Substitutions in a nanobody against a phage protein

Target, a phage protein: MTDYKQRFIEEYKQLKDRVQKLQRTLDRHHAGTLGFTPDCPIELLSKQLLTMIDYKNILEERAEIEHIELAH

Starting nanobody, numbered sequentially like the target: QVQLVESGGGLVQAGGSLRLSCAVSGRIFSNSLLGWFRQAPGKEREFVATINSGGSFRLYADSVKGRFTISRDTAKNMVFLQMNSLKIEDTALYYCAVLDRSTVLELSKPEAYDYWGQGTQVTVSS

Here is the predicted structure of the unmutated complex.
């Protein structure tokens, strides 16, 4: 596996983890089970999350084109 | 070219639950948002919740915090709104809507949404 493909897979894994964590924070805020109030407005954090999801989806498309196998 | 049909509305007592469904026909993009809005008599159309095409992103209005859950069934091309702990102030005509592109990041504004259903009435009684 080339250095480029290793960096690509690592970038994707980190992004996927950050997406999951931010979504969980927003879900817990909606449910009233978050132990603190975020300093940023919820709509701004939601915009960030949607942008990160779009980026993750693009990486998935690139991986398919470049034949990079993404692990779960 | 997208058509939206809401169902599941009705009369329910305060504290009760109701599940709305929206059947989506036609082609939507992977970055589309699917949302629920509501309009009470004499009021402007207000945002309730939105979900992305893949189901991984969700945003809710503060007024429904902890009570409503948006979800989708991508295989059946449907969007749902589970409404729990209903209040009299939830009485409204509920609309399903699609924002064809999510790159315009005004996720909660009705003006951003391109396609609309005809609505389903939810009436909450004491």
């Amino acid at each position: 596996m080339t250095d480029y493909k290793q960096r690509f897979i690592e970038e994707y894994k980190q992004l996927k983890d950050r997406v999951q964590k931010l979504q969980r924070t927003l879900d817990r805020h909606h449910a009233g089970t978050l132990g603190f109030t975020p300093d940023c407005p919820i709509e701004l954090l939601s915009k960030q999350l949607l942008t990160m999801i779009d980026y993750k989806n693009i990486l998935e498309e690139r991986a398919e084109i470049e034949h990079i196998e993404l692990a779960h | 070219q997208v058509q939206l049909v809401e169902s599941g509305g009705g009369l329910v007592q305060a504290g009760g639950s109701l599940r709305l469904s929206c059947a989506v026909s036609g082609r939507i993009f992977s970055n589309s948002l699917l949302g629920w809005f509501r309009q009470a008599p004499g009021k402007e159309r207000e945002f309730v919740a939105t979900i992305n095409s893949g189901g991984s992103f969700r945003l809710y209005a503060d007024s429904v915090k902890g009570r409503f859950t948006i979800s989708r069934d991508t295989a059946k091309n449907m969007v749902f709104l589970q409404m729990n702990s209903l209040k009299i102030e939830d009485t409204a005509l509920y609309y399903c809507a699609v924002l064809d592109r999510s790159t315009v990041l005004e996720l909660s504004k009705p003006e951003a949404y391109d396609y609309w259903g005809q609505g389903t009435q939810v009436t909450v009684s004491s």

All structures and outcomes described here are unverified predictions from a structural model, not measurements.

In trial 1, the binder with S56K/F57L/L107N was predicted to underperform the running best, the starting nanobody. In CDR2, Ser56 had grazed the target's Gln23 and Ile53, while Phe57 had packed against its Ser46, Leu49 and Leu50. Leu107 in CDR3 had also rested on Leu50. The variant had no reliable pose, possibly because a smaller leucine and a polar asparagine covered this hydrophobic patch poorly.

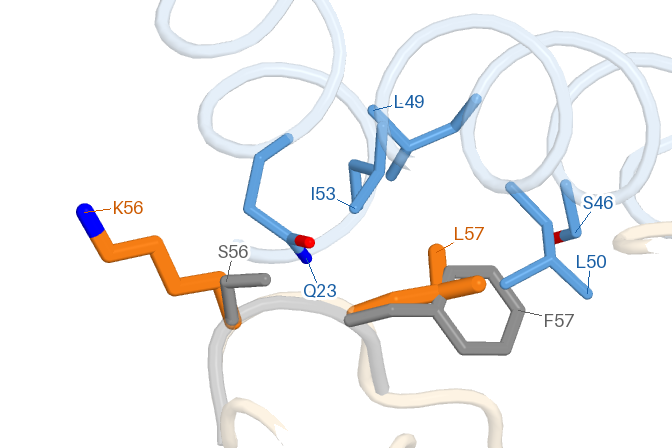
F57L and S56K laid onto the earlier pose near target Gln23, Ser46, Leu49, Leu50 and Ile53, with old side chains gray, new ones orange and target residues blue. Only one of the repeated predictions is pictured each time, with dashes for its possible hydrogen bonds; a bond that most other predictions lack is treated as absent in the text.

In trial 2, the S30K/S56E/E106I form was modelled as binding better than the running best, and replaced it. Ser30 in CDR1 had lacked a steady contact, but Lys30 lay against the target's Asn57 and formed a salt bridge with its Glu60. The binder's Glu56 packed on target Ile53 and paired with target Lys56. Position 106 in CDR3 made no steady contact either way. The new charge pairs plausibly outweighed the contacts that the binder's Leu59 and Ser108 lost with Ser46 and Glu43.

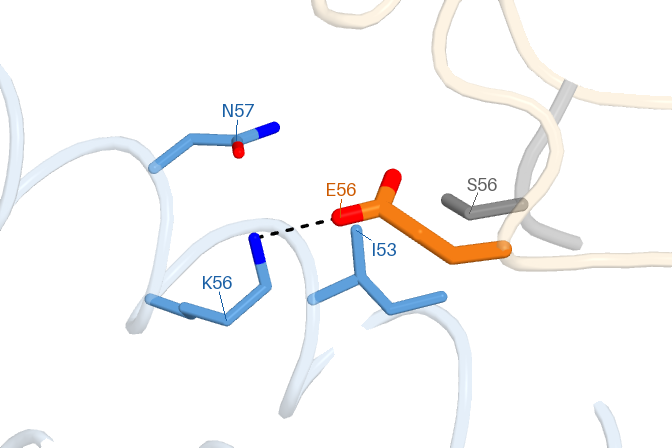
S56E beside target Ile53, Lys56 and Asn57.

Trial 3 evaluated N52M/E56F/R58H, all in CDR2, which sharply hurt predicted binding. Asn52 had only brushed the target's Ile53, but Glu56 had paired with its Lys56. Arg58 had formed a salt bridge with target Asp27, and had both packed against Gln23 and made a backbone hydrogen bond with it. No dependable pose emerged. Phenylalanine is uncharged and histidine mostly so, which probably cost both salt bridges.

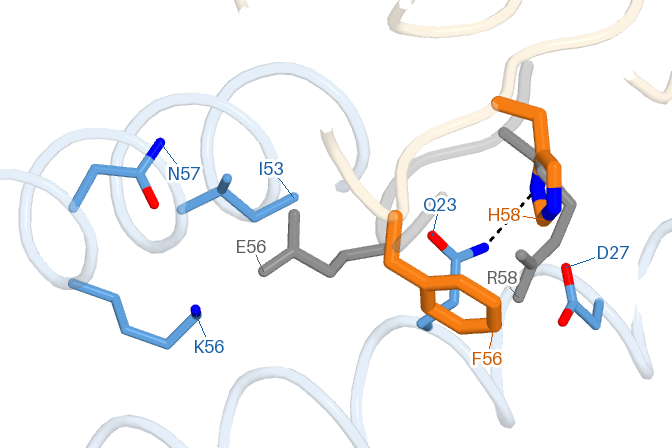
R58H and E56F near target Gln23, Asp27, Ile53, Lys56 and Asn57.

In trial 4, the binder with R58Y/R101N was predicted to fall short of the running best. Arg101 in CDR3 had lain against the target's Leu50 and paired with its Asp54, much as Arg58 did with Gln23 and Asp27. Arginine suits such sites because its long stem packs while its charged tip reaches an acid. Neither replacement carried a charge, which may explain why the model could not place the variant with confidence.

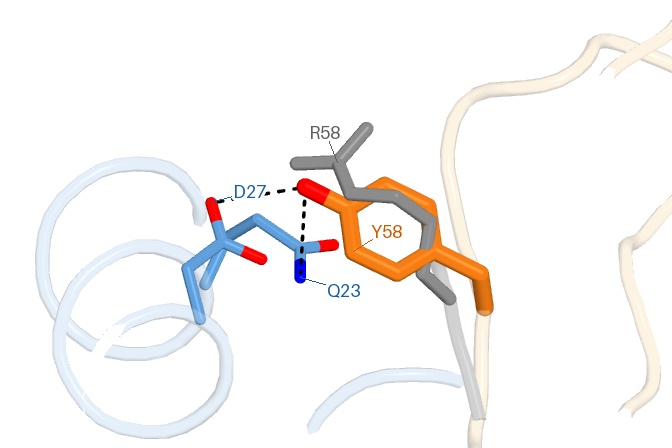
R58Y beside target Gln23 and Asp27.

In trial 5, the N52S/R101Y form performed worse than the running best in the prediction, and its pose was uncertain. Serine shortened a side chain that had only just reached the target's Ile53. Tyrosine might in principle pack on Leu50 as Arg101 had, but it could not supply a positive charge for Asp54.

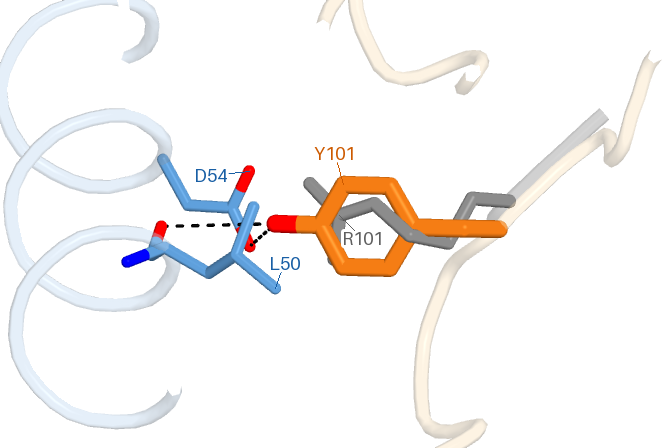
R101Y beside target Leu50 and Asp54.

Trial 6 tested F57Y/R101K/L105G, which hurt computed binding and left no trustworthy pose. Tyrosine added a hydroxyl to a ring that had packed against the target's Ser46, Leu49, Leu50 and Ile53, a largely nonpolar setting. Lysine kept the charge of Arg101 but had less reach toward Asp54. Leu105 had no steady contact in the running best, though glycine could have loosened CDR3. Any of these might have been responsible.

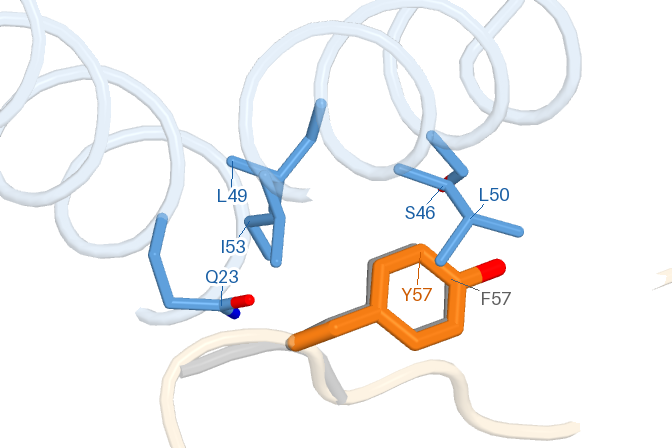
F57Y among target Gln23, Ser46, Leu49, Leu50 and Ile53.

In trial 7, the binder with N52D/L107T was predicted to trail the running best by a wide margin. Aspartate put a charge where Asn52 had skimmed the target's hydrophobic Ile53, and threonine put a hydroxyl where Leu107 had packed on Leu50. No convincing pose was found. As with asparagine at 107 earlier, a polar group may have been a poor partner for the target's leucine.

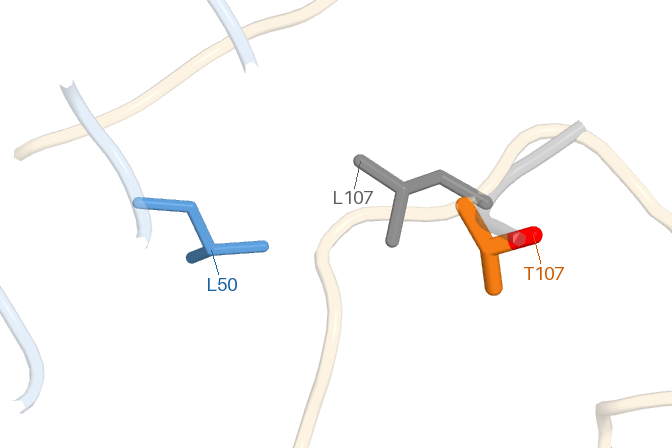
L107T laid onto the earlier pose beside target Leu50.

In trial 8, the E56Y/R101S form was computed to bind far worse than the running best, with no settled pose. The substitutions removed the charges that had paired with the target's Lys56 and Asp54, and serine was probably too short to reach Leu50. An aromatic ring at binder position 56 had again accompanied a large drop.

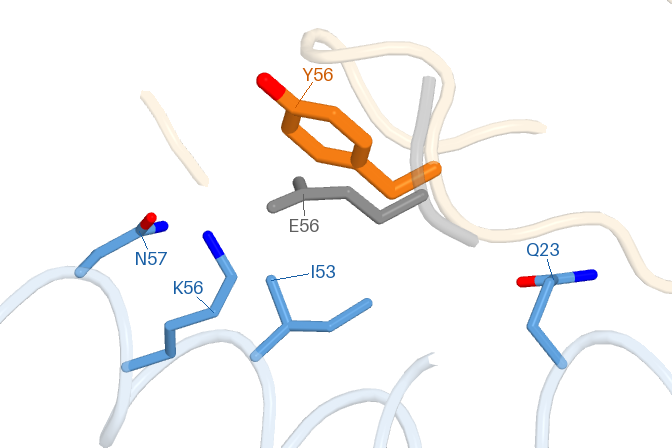
E56Y near target Gln23, Ile53, Lys56 and Asn57.

Trial 9 evaluated D100L alone, which helped predicted binding and was carried forward. Neither aspartate nor leucine at this CDR3 position touched the target steadily, and the neighboring Arg101 lost its contacts with Leu50 and Asp54. The contacts therefore did not explain the gain. One possibility was an effect on the loop's shape or net charge.

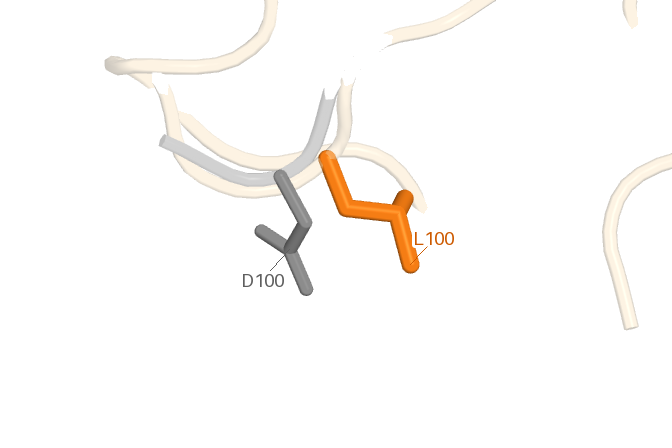
D100L, with no target residue close enough to be drawn.

In trial 10, the binder with F57P/R58K was predicted to underperform the running best severely, and could not be placed reliably. Proline removed the ring that had covered the target's Ser46, Leu49 and Leu50, and would also have constrained the CDR2 backbone. Lysine retained a charge for Asp27 but lacked arginine's flat, hydrogen-bonding tip. Paired with so drastic a change, it could not be judged separately.

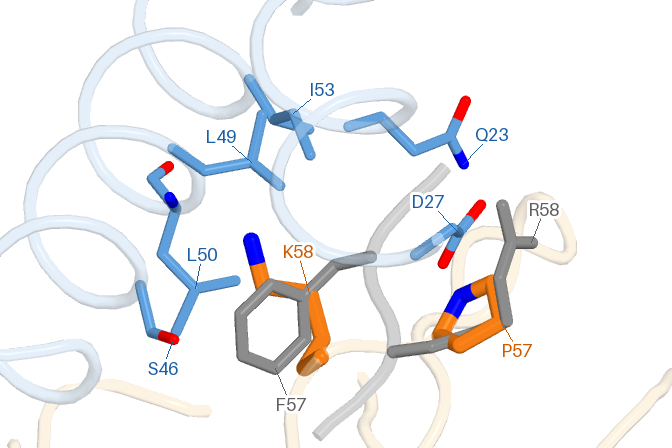
F57P and R58K laid onto the earlier pose near target Gln23, Asp27, Ser46, Leu49, Leu50 and Ile53.

In trial 11, the V104I/L107V form performed far better in the model than the running best, and took its place. Val104 in CDR3 had packed against the target's Lys47 and Leu50, whereas Ile104 had no steady contact. Val107 kept its hold on Leu50. Elsewhere, the binder's Phe57 gained packing with Ile53, Leu59 with Ser46 and Leu105 with Lys47, suggesting that the loops had settled more snugly. Valine is shaped like the threonine tried earlier at 107, hinting that nonpolar character mattered more than length there.

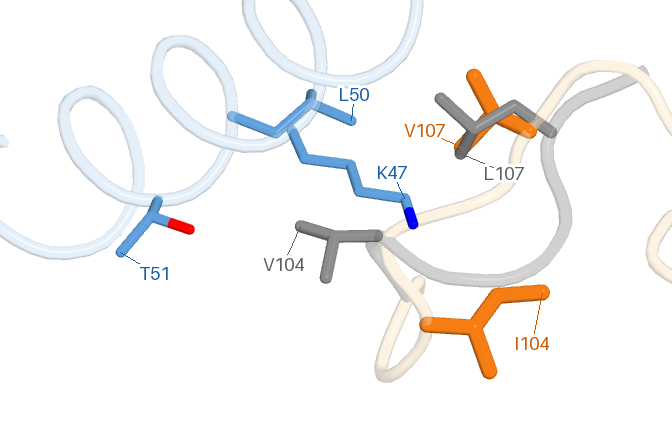
L107V and V104I near target Lys47, Leu50 and Thr51.

Trial 12 examined R58Y/L105S, which badly hurt predicted binding and gave no credible pose. Tyrosine again displaced the arginine that had engaged the target's Gln23 and Asp27. Leu105 had been packing against Lys47, whose hydrocarbon stem offers a greasy surface that a small, polar serine would probably cover poorly.

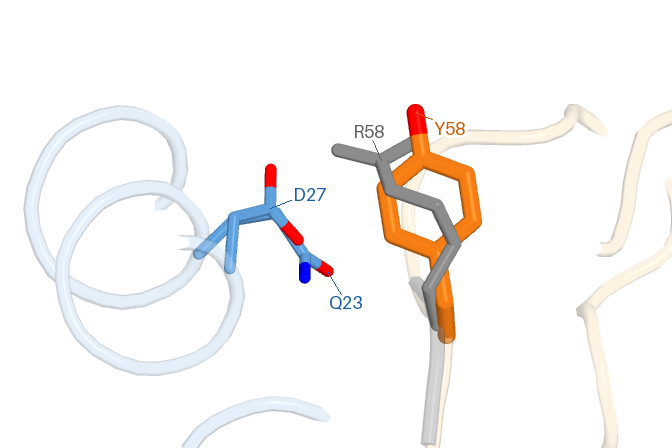
R58Y next to target Gln23 and Asp27.

In trial 13, the binder with N52R/L105Y was predicted to bind much less well than the running best. Where Asn52 had just grazed the target's Ile53, Arg52 packed on Leu50 and formed a salt bridge with Asp54. Tyr105 stayed against Lys47, although the binder's Ile106 lost the packing it had by then acquired there. These contacts did not account for so large a drop. The bulkier side chains may have crowded the interface, and a new salt bridge was evidently no guarantee of improvement.

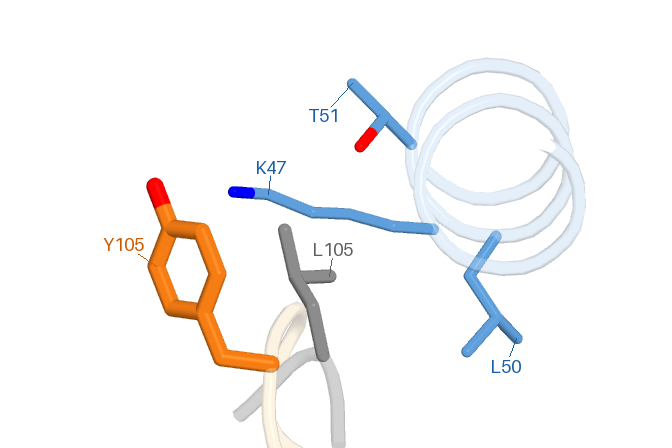
L105Y near target Lys47, Leu50 and Thr51.

In trial 14, the F57I/L59M form fared far worse in the prediction than the running best, and its pose was unresolved. Phe57 had spanned the target's Ser46, Leu49, Leu50 and Ile53, with Leu59 alongside on Ser46. Both replacements were hydrophobic, so shape was the likelier problem: branched isoleucine lacks a broad ring, and methionine is more flexible than leucine.

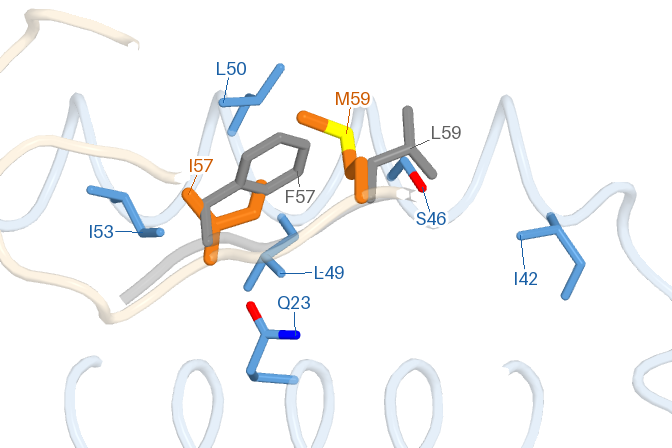
F57I and L59M near target Gln23, Ile42, Ser46, Leu49, Leu50 and Ile53.

Trial 15 evaluated E56Y/R58V, which greatly hurt modelled binding and yielded no secure pose. As in trial 3, CDR2 gave up the charges that had matched the target's Lys56 and Asp27. Valine was probably also too short to reproduce the packing of Arg58 against Gln23.

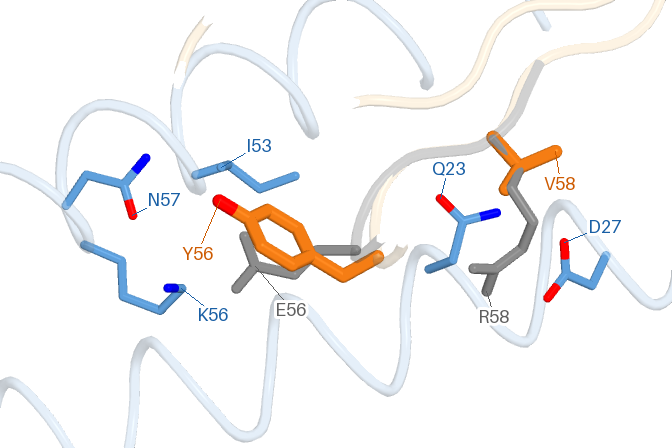
E56Y and R58V laid onto the earlier pose near target Gln23, Asp27, Ile53, Lys56 and Asn57.

In trial 16, the binder with E56D/L59I was predicted to lag far behind the running best. Asp56 preserved both the packing on target Ile53 and the salt bridge with target Lys56, but Ile59 only skimmed Ser46, where leucine had packed. In CDR3, Ile106 and Val107 lost contact with Lys47 and Leu50. The shorter acid or the altered branching may have shifted the binder enough to loosen that loop.

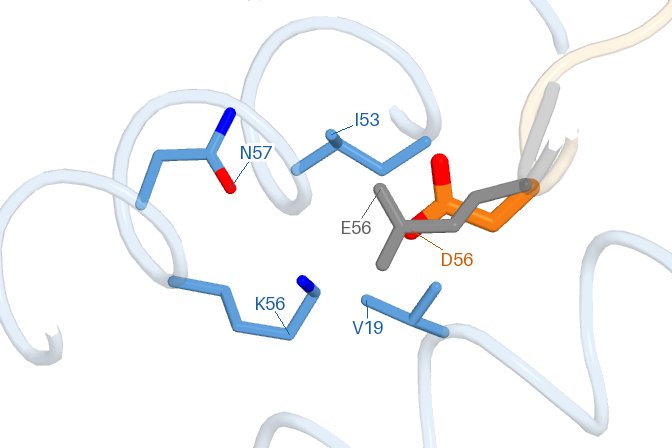
E56D near target Val19, Ile53, Lys56 and Asn57.

In trial 17, the F29S/S32D form was computed to bind better than the running best, and was kept. Neither CDR1 position had a steady target contact before or after. The binder's Arg101 regained its packing on Leu50, while Lys30 came close to the target's Lys56, a potentially repulsive pairing. The contacts gave no clear explanation, though CDR1 may have rearranged.

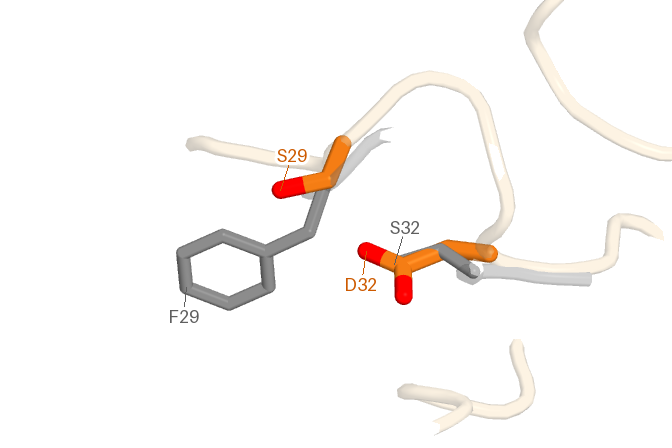
F29S and S32D, with no target residue near enough to be drawn.

The best design overall carried F29S/S30K/S32D/S56E/D100L/V104I/E106I/L107V. It was predicted to bind far better than the starting nanobody, with a confidently modelled interface.

Final nanobody: QVQLVESGGGLVQAGGSLRLSCAVSGRISKNDLLGWFRQAPGKEREFVATINSGGEFRLYADSVKGRFTISRDTAKNMVFLQMNSLKIEDTALYYCAVLLRSTILIVSKPEAYDYWGQGTQVTVSS

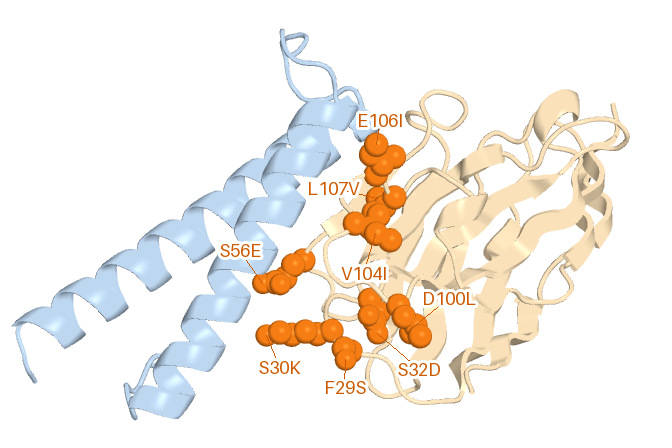
The final complex, with the target pale blue, the binder pale orange and the side chains that differ from the start as orange spheres.

The predictions favored a binder that covered the target's helical patch around Leu50 with closely fitting nonpolar side chains. The binder's Phe57 spanned Ser46, Leu49, Leu50 and Ile53, with Leu59 on Ser46. From CDR3, Leu105 and Ile106 packed on Lys47, and Leu105 and Val107 on Leu50.

Around that patch, they favored long side chains of complementary charge: binder Arg58 for target Asp27, Glu56 for Lys56, Lys30 for Glu60 and Arg101 for Asp54, although that last bridge came and went. The binder's Lys30 and Asn31 added hydrogen bonds to Asn57 and Asp54. Its framework contributed too, with Tyr60 and Lys65 packing at the target's His29 and His30 segment, and the backbones of Gly66 and Phe68 hydrogen bonding to His30. These framework positions were never varied.

The predictions disfavored variants that replaced the binder's Asn52, Phe57, Arg58, Leu59, Arg101 or Leu105, put anything tried other than glutamate at 56, or made 107 polar. Apart from D100L, substitutions came in groups, so these preferences remained inferences. Changes at loop positions without steady contacts also accompanied predicted gains, suggesting that the fit of whole loops mattered alongside individual contacts.